Substitutions in a nanobody directed at a bacterial tRNA methyltransferase

A proline in a surface loop, just past the end of a helix, is the landmark of this site on the tRNA (guanine-N(7)-)-methyltransferase of a Bacteroidota bacterium. Its rigid, nonpolar ring lies among leucines, glutamates and exposed backbone groups.

The target sequence is: MLTFVGQKLHFPMARKKQRKKDAFFTLPNTFDRKDKKAGSWQEAFARPQPLTLELGCGKAEFSLGMAARYPERNFLGIDLKPDRLHDAAQRALARGLENVAFLCLNLLELDQYFAENEAAEIWITFPDPFPKSRQAKHRMVNPPFLRQYRQVLAPEGTLYYKTDNLDLFHYSLEVFVREPGLHLQALSFDLHADEQVPDFARIETHYEQKFREMGTRINFAAMRFVAP

The starting nanobody sequence is: QVQLVESGGGLVRPGGSLRLSCAASGSTKTFYAMGWYRQAPGKQRELVARIVYGGSTDYADSVKGRFTISRDNAKNAVYLQMNSLKPEDTAVYYCNAQFIVRRGLEYWGQGTQVTVSS

This is the structural model for those sequences.
């Protein structure tokens, strides 16, 4: 005699994840590959304000914190996985935040979904490290991705980067220094103790709070592309 | 193609009640803001009530305390409960829906007549 109870216990996380994936695309502040908005991303927001992209944002806690603190700026959290974005999108709506939206997109396609000079800022927050050398092509900081960021960033736009992973940070700095036309503007190996870093860089994610509670320092860099 | 379809209008005596409904079709996305406007003969269209996805509401002063707006996000629908109706409430009532952007992405229903007459 077979019981039905065992089947229901086997996949609770998979069912919850699939419901979040499906629900994400029905929310009014969510977008995907079908939304051809290059040059018109300001239509996703209540007001035409300077646009900040958070690449690989995951649960987008940074973008939510930024949007709440800076109502005069627009924020777009970008991640490949809609289940990661789902709760952030709902929280933004429940809080009435009209200056933050979420895009499910593969970063390989970034330059197809944004016009030249469309973003005032780009943030990379706590990216997946991909620690083995053969994985370097998947890191958000690599030469092909930097060329996309150059295209999308406005003149005088800033690329921001923060991570707890020192090995990844050293790799990233090496890539930044070698990229033609990309210049470091600020550097810190202890973001939360460094008074010269802009205050908005200290808006924390859940993981950042955990790292700080453990005594882990947060590394930070700000960069700009210099006009030829 | 997005379509908004109103229902629930009609003729009612002063002091009576009506419930307007508006259902959206042709969109897989839930609207950020939905609401009701009305236009009496010879007058400009005016906001009656508006509700955003998170539940925040805005009412015209002339209907506060008498009208209640609500929405069902899953059905992409908006409702207007109209109590204590007055002859001055006589108008065509239009459903309106918007995605987050206020400019250029509004949708309107064709309207439903509400008549308050003794």

All structures and outcomes described here are computed, and none has been measured. Residues are numbered sequentially along each chain, without an antibody numbering scheme.

In the starting model, two binder tyrosines, Y32 in CDR1 and Y53 in CDR2, rest against that proline, target P28. Binder K29 and T30 meet the neighboring backbone, while in CDR3, I100 lies against target N29 and V101 against target E43 and A44. Each variant is compared with the parent sequence, meaning the best design up to that point.

The first variant carries K29S in CDR1, which is predicted to diminish binding sharply. The lysine forms hydrogen bonds to the backbone of target F25, L27 and T30, and to the side chain of that threonine. With serine, the nanobody can no longer be placed reliably on the target. Serine can also donate a hydrogen bond, but it probably lacks the reach to serve this cluster of acceptors.

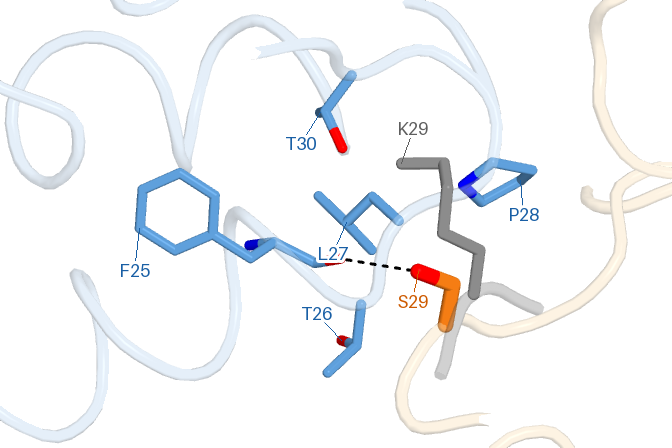
Binder K29S is shown with the old side chain in gray, the new one in orange, and target F25, T26, L27, P28 and T30 in blue. Dashes in these pictures mark polar contacts in a single prediction; only those that persist from model to model count as bonds in the text.

Combining Y53V in CDR2 with R103Y in CDR3 makes the modelled interaction weaker. Binder Y53 covers target L27, P28 and L93, whereas R103 has no consistent partner. A small, branched valine would plausibly leave part of that nonpolar patch bare. However, the position of the variant is uncertain, and the two substitutions cannot be judged separately.

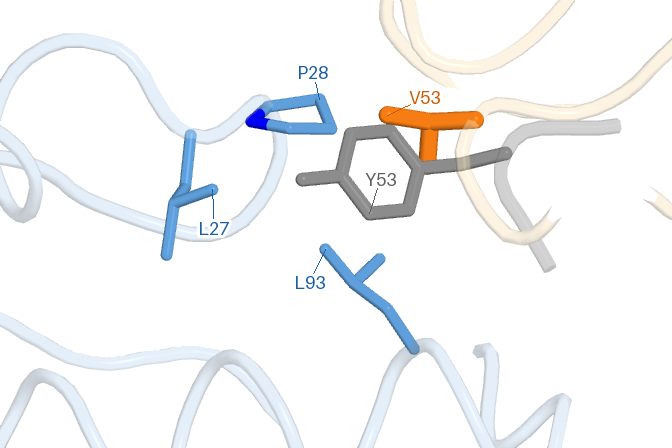
Binder Y53V is shown with target L27, P28 and L93.

Y32F, in CDR1, is expected to hurt a great deal. The tyrosine lies against target P28, L93 and E98 and forms a hydrogen bond to E98. Phenylalanine keeps the ring and lacks only the hydroxyl, yet no convincing complex emerges. This suggests that the bond to the glutamate is important for anchoring the ring.

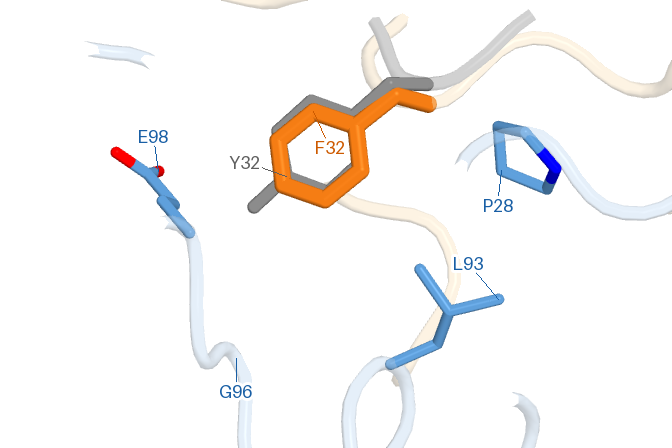
Binder Y32F is shown with target P28, L93, G96 and E98.

K29L is predicted to be very harmful. Leucine retains much of the hydrocarbon bulk of lysine, but its side chain cannot donate hydrogen bonds to target F25, L27 or T30, and the variant finds no dependable binding position. Bulk alone therefore seems insufficient at binder position 29.

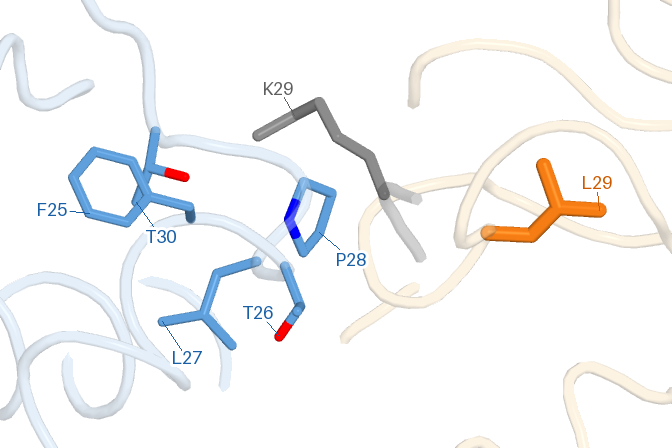
Binder K29L, overlaid on the pose of the parent sequence, is shown with target F25, T26, L27, P28 and T30.

When K29L is paired with Y53F, the modelled interaction is again much weaker than that of the parent sequence. Phenylalanine could in principle preserve the ring contacts with target L27, P28 and L93, but the model is too uncertain to show this. Since K29L is very damaging alone, the pair reveals little about the hydroxyl of binder Y53.

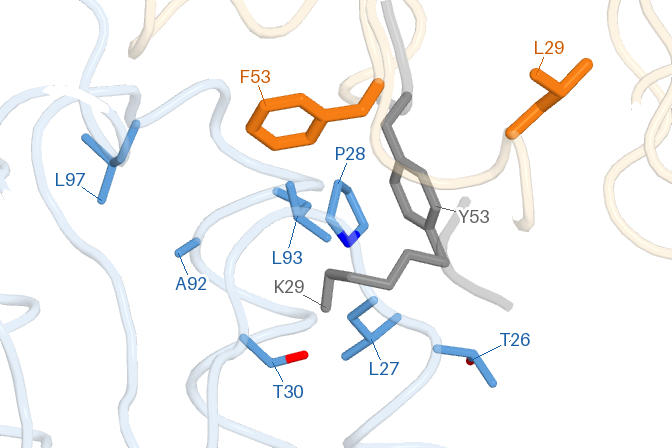
Binder Y53F and K29L, overlaid on the pose of the parent sequence, are shown with target residues including T26, L27, P28, T30 and L93.

The single substitution Y53E is predicted to diminish binding greatly. It puts a carboxylate where an aromatic ring covers target L27, P28 and L93, and the complex becomes poorly defined. The likely costs are the lost nonpolar packing and the penalty for stripping water from a charge that these residues cannot pair with.

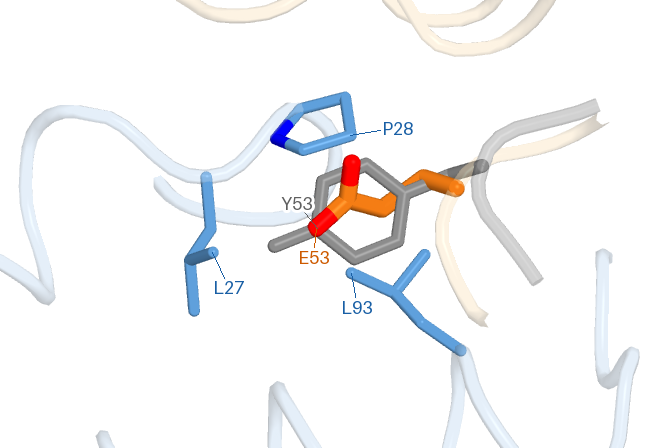
Binder Y53E is shown with target L27, P28 and L93.

F31Y in CDR1 together with V101Y in CDR3 is expected to hurt. Binder F31 only grazes target P28, while V101 fits against target E43 and A44. A tyrosine may be too large for the space that valine occupies, but without a trustworthy structure either substitution could be responsible.

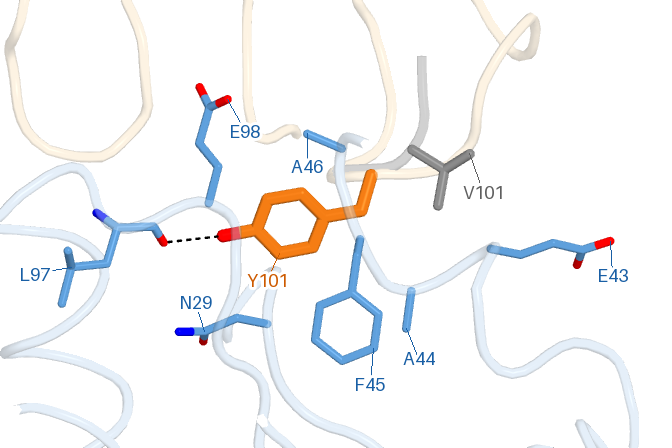
Binder V101Y is shown with target residues including E43, A44, F45, A46 and E98.

V52R, in CDR2, is predicted to boost binding. The valine makes no lasting contact with the target, whereas the longer, positively charged arginine forms a salt bridge with target E98, the glutamate already engaged by binder Y32. Binder T30 loses a hydrogen bond to the backbone of target T26, but the new charge pair apparently outweighs this. The V52R variant becomes the parent sequence.

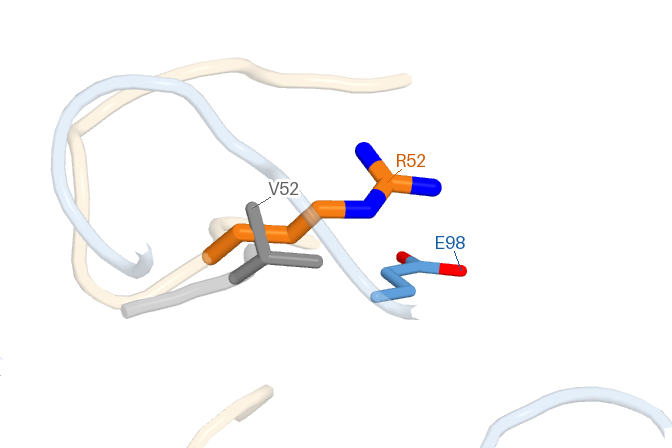
Binder V52R is shown with target E98.

On this background, K29N with R52K makes the modelled interaction much weaker. Asparagine is polar but shorter than lysine and uncharged, so it may fail to bridge the backbone of target F25, L27 and T30. Lysine at position 52 keeps the charge facing target E98 but lacks the broad guanidinium group of arginine. The variant has no reliable placement. Earlier results cast suspicion on K29N, although the share due to R52K is unknown.

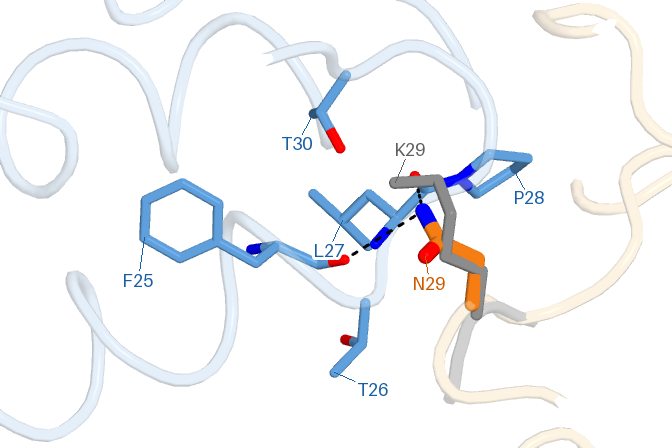
Binder K29N is shown with target F25, T26, L27, P28 and T30.

T30I in CDR1 and F99Q in CDR3 are together predicted to be helpful. Binder I30 keeps the main-chain hydrogen bond with target T26 and adds packing against that residue, as suits a larger, nonpolar side chain. Binder Q99, like the phenylalanine before it, only brushes target P28. Further along CDR3, V101 trades its contact with target E43 for contacts with A46 and E98, and R102 gains a hydrogen bond to the backbone of target Q42. The benefit cannot be assigned to either substitution alone, and both join V52R in the parent sequence.

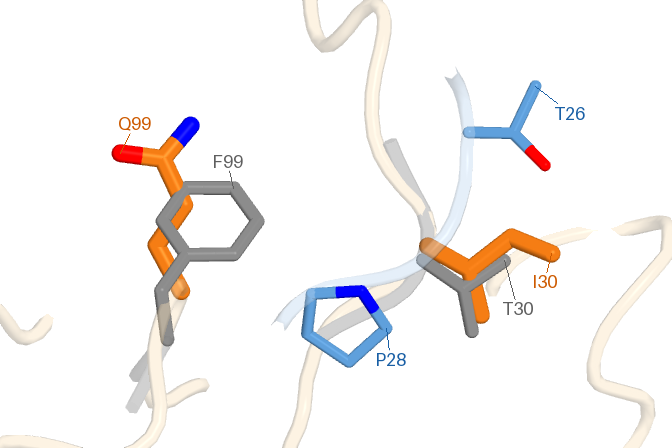
Binder T30I and F99Q are shown with target T26 and P28.

The reversal Q99F, combined with I100M, is expected to hurt. The restored phenylalanine has no stable contact with the target. Binder I100 by now only skims target P28 and E43, and the flexible methionine makes similarly faint contacts with N29, E43, A44, F45, A46 and E98. Binder K29 also gains packing against target P28. Touching more residues evidently need not mean a better fit, and the contacts do not identify which substitution is at fault.

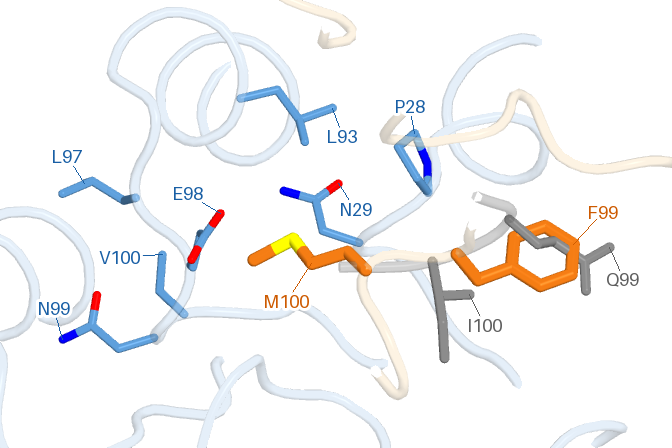
Binder I100M and Q99F are shown with target residues including P28, N29, L93 and E98.

With F31I, the modelled interaction gets weaker. The slight contact with target P28 disappears, and the effects spread. Binder Y53 loses its packing against P28, and V101 loses target A46 and E98. New contacts, between binder I100 and target F45 and between the backbones of binder R102 and target E43, do not appear to compensate. F31 may therefore act indirectly, by supporting the arrangement of the binding loops.

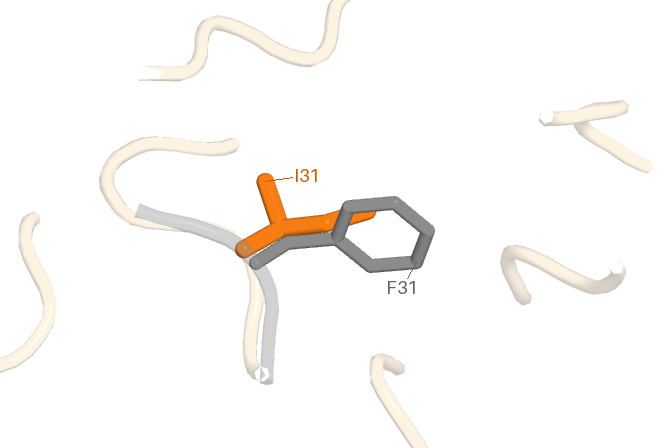
Binder F31I is shown, with no target residue close enough to be drawn.

F31Y, now on its own, is predicted to be very harmful. Tyrosine grazes target P28 just as phenylalanine does, and binder R102 loses its hydrogen bond to the backbone of target Q42. These changes hardly explain so large an effect. One possibility is that the position needs a ring that is entirely nonpolar, which neither tyrosine nor isoleucine supplies.

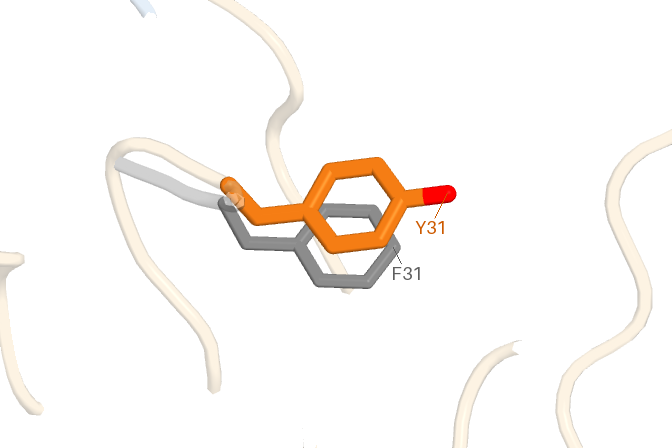
Binder F31Y is shown, with no target residue near enough to appear.

I100G, in CDR3, is predicted to boost binding greatly. The isoleucine makes only glancing contact with target P28 and E43, and glycine retains just the light touch on P28, so direct contacts do not account for the gain. Glycine removes bulk and permits backbone angles that isoleucine disfavors, which may let the loop present V101 and R102 with less strain. I100G is carried into the parent sequence.

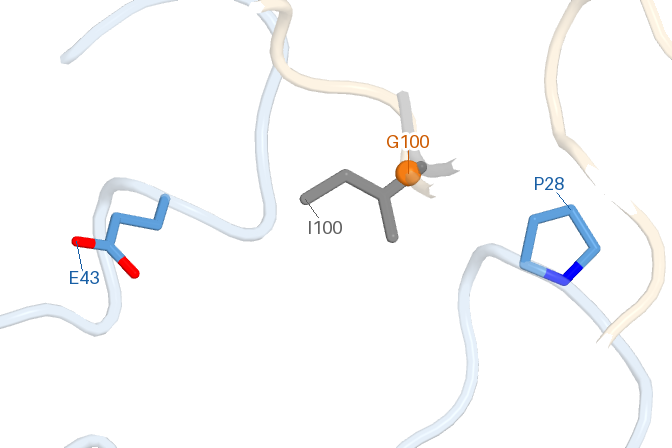
Binder I100G is shown with target P28 and E43.

Y32I makes the modelled interaction much weaker. Isoleucine still lies against target P28 and L93, but both the packing and the hydrogen bond with E98 are gone. Binder Y53 also loses its contact with target P28, and R102 its bond to target Q42. Taken with Y32F, this suggests that a nonpolar side chain does only part of the work here, and that the hydroxyl must reach the glutamate.

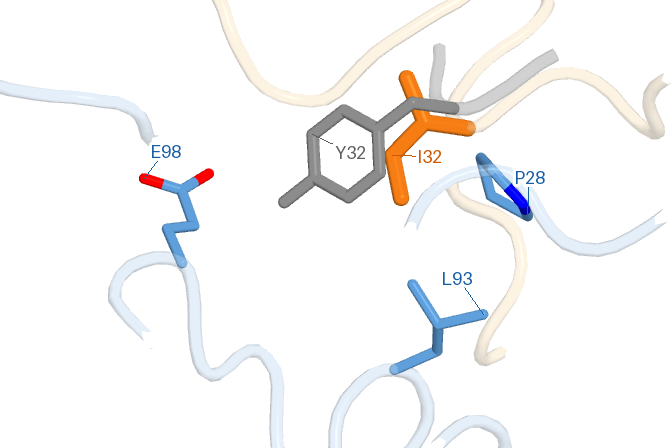
Binder Y32I is shown with target P28, L93 and E98.

K29Q is predicted to diminish binding. Glutamine preserves the packing that lysine has against target T26 in the parent sequence, along with the hydrogen bonds to the backbone of L27 and T30. It loses those to the backbone of target F25 and the side chain of target T30. A long, neutral donor thus seems to be only a partial replacement for an ammonium group, whose charge suits the carbonyl oxygens at the end of a helix.

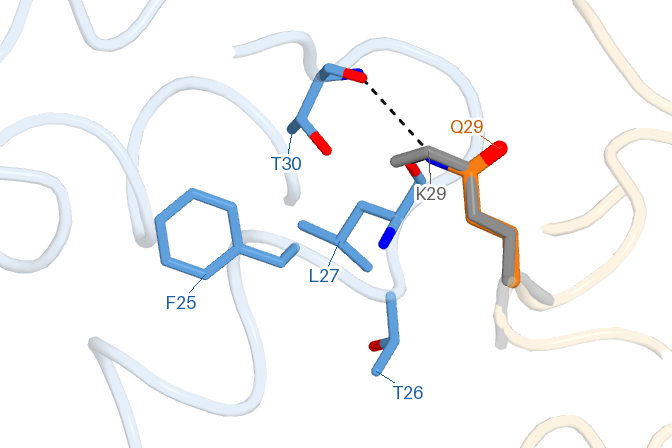
Binder K29Q is shown with target F25, T26, L27 and T30.

The best design overall is the I100G variant, which carries T30I, V52R, F99Q and I100G. Its interface is modelled with confidence, and it is predicted to bind far better than the starting nanobody.

Its sequence is: QVQLVESGGGLVRPGGSLRLSCAASGSTKIFYAMGWYRQAPGKQRELVARIRYGGSTDYADSVKGRFTISRDNAKNAVYLQMNSLKPEDTAVYYCNAQQGVRRGLEYWGQGTQVTVSS

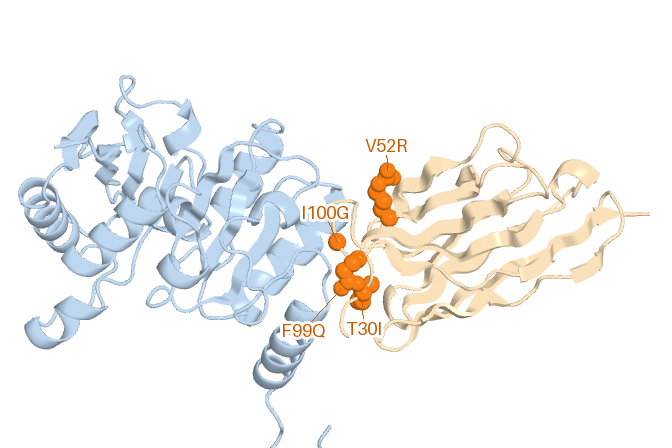
The whole final complex is shown with the target in pale blue, the binder in pale orange, and the side chains that differ from the start as orange spheres.

Against this target, the predictions favor a lysine at binder position 29 to bond with the backbone of target F25, L27 and T30. They favor tyrosines at positions 32 and 53 to cover target P28 and L93, with the hydroxyl of Y32 and an arginine at position 52 both engaging target E98. Isoleucine at position 30 adds packing against target T26, although its benefit is seen only together with Q99. In CDR3, glycine is preferred at position 100, while V101 lies against target F45, A46 and E98, and R102 bonds to the backbone of target Q42 and rests on E43, F45 and A46.

The predictions argue against shorter or neutral side chains at binder position 29, loss of the hydroxyl at 32, a negative charge at 53 and a bulky residue at 100. They also favor keeping phenylalanine at 31, even though it scarcely meets the target.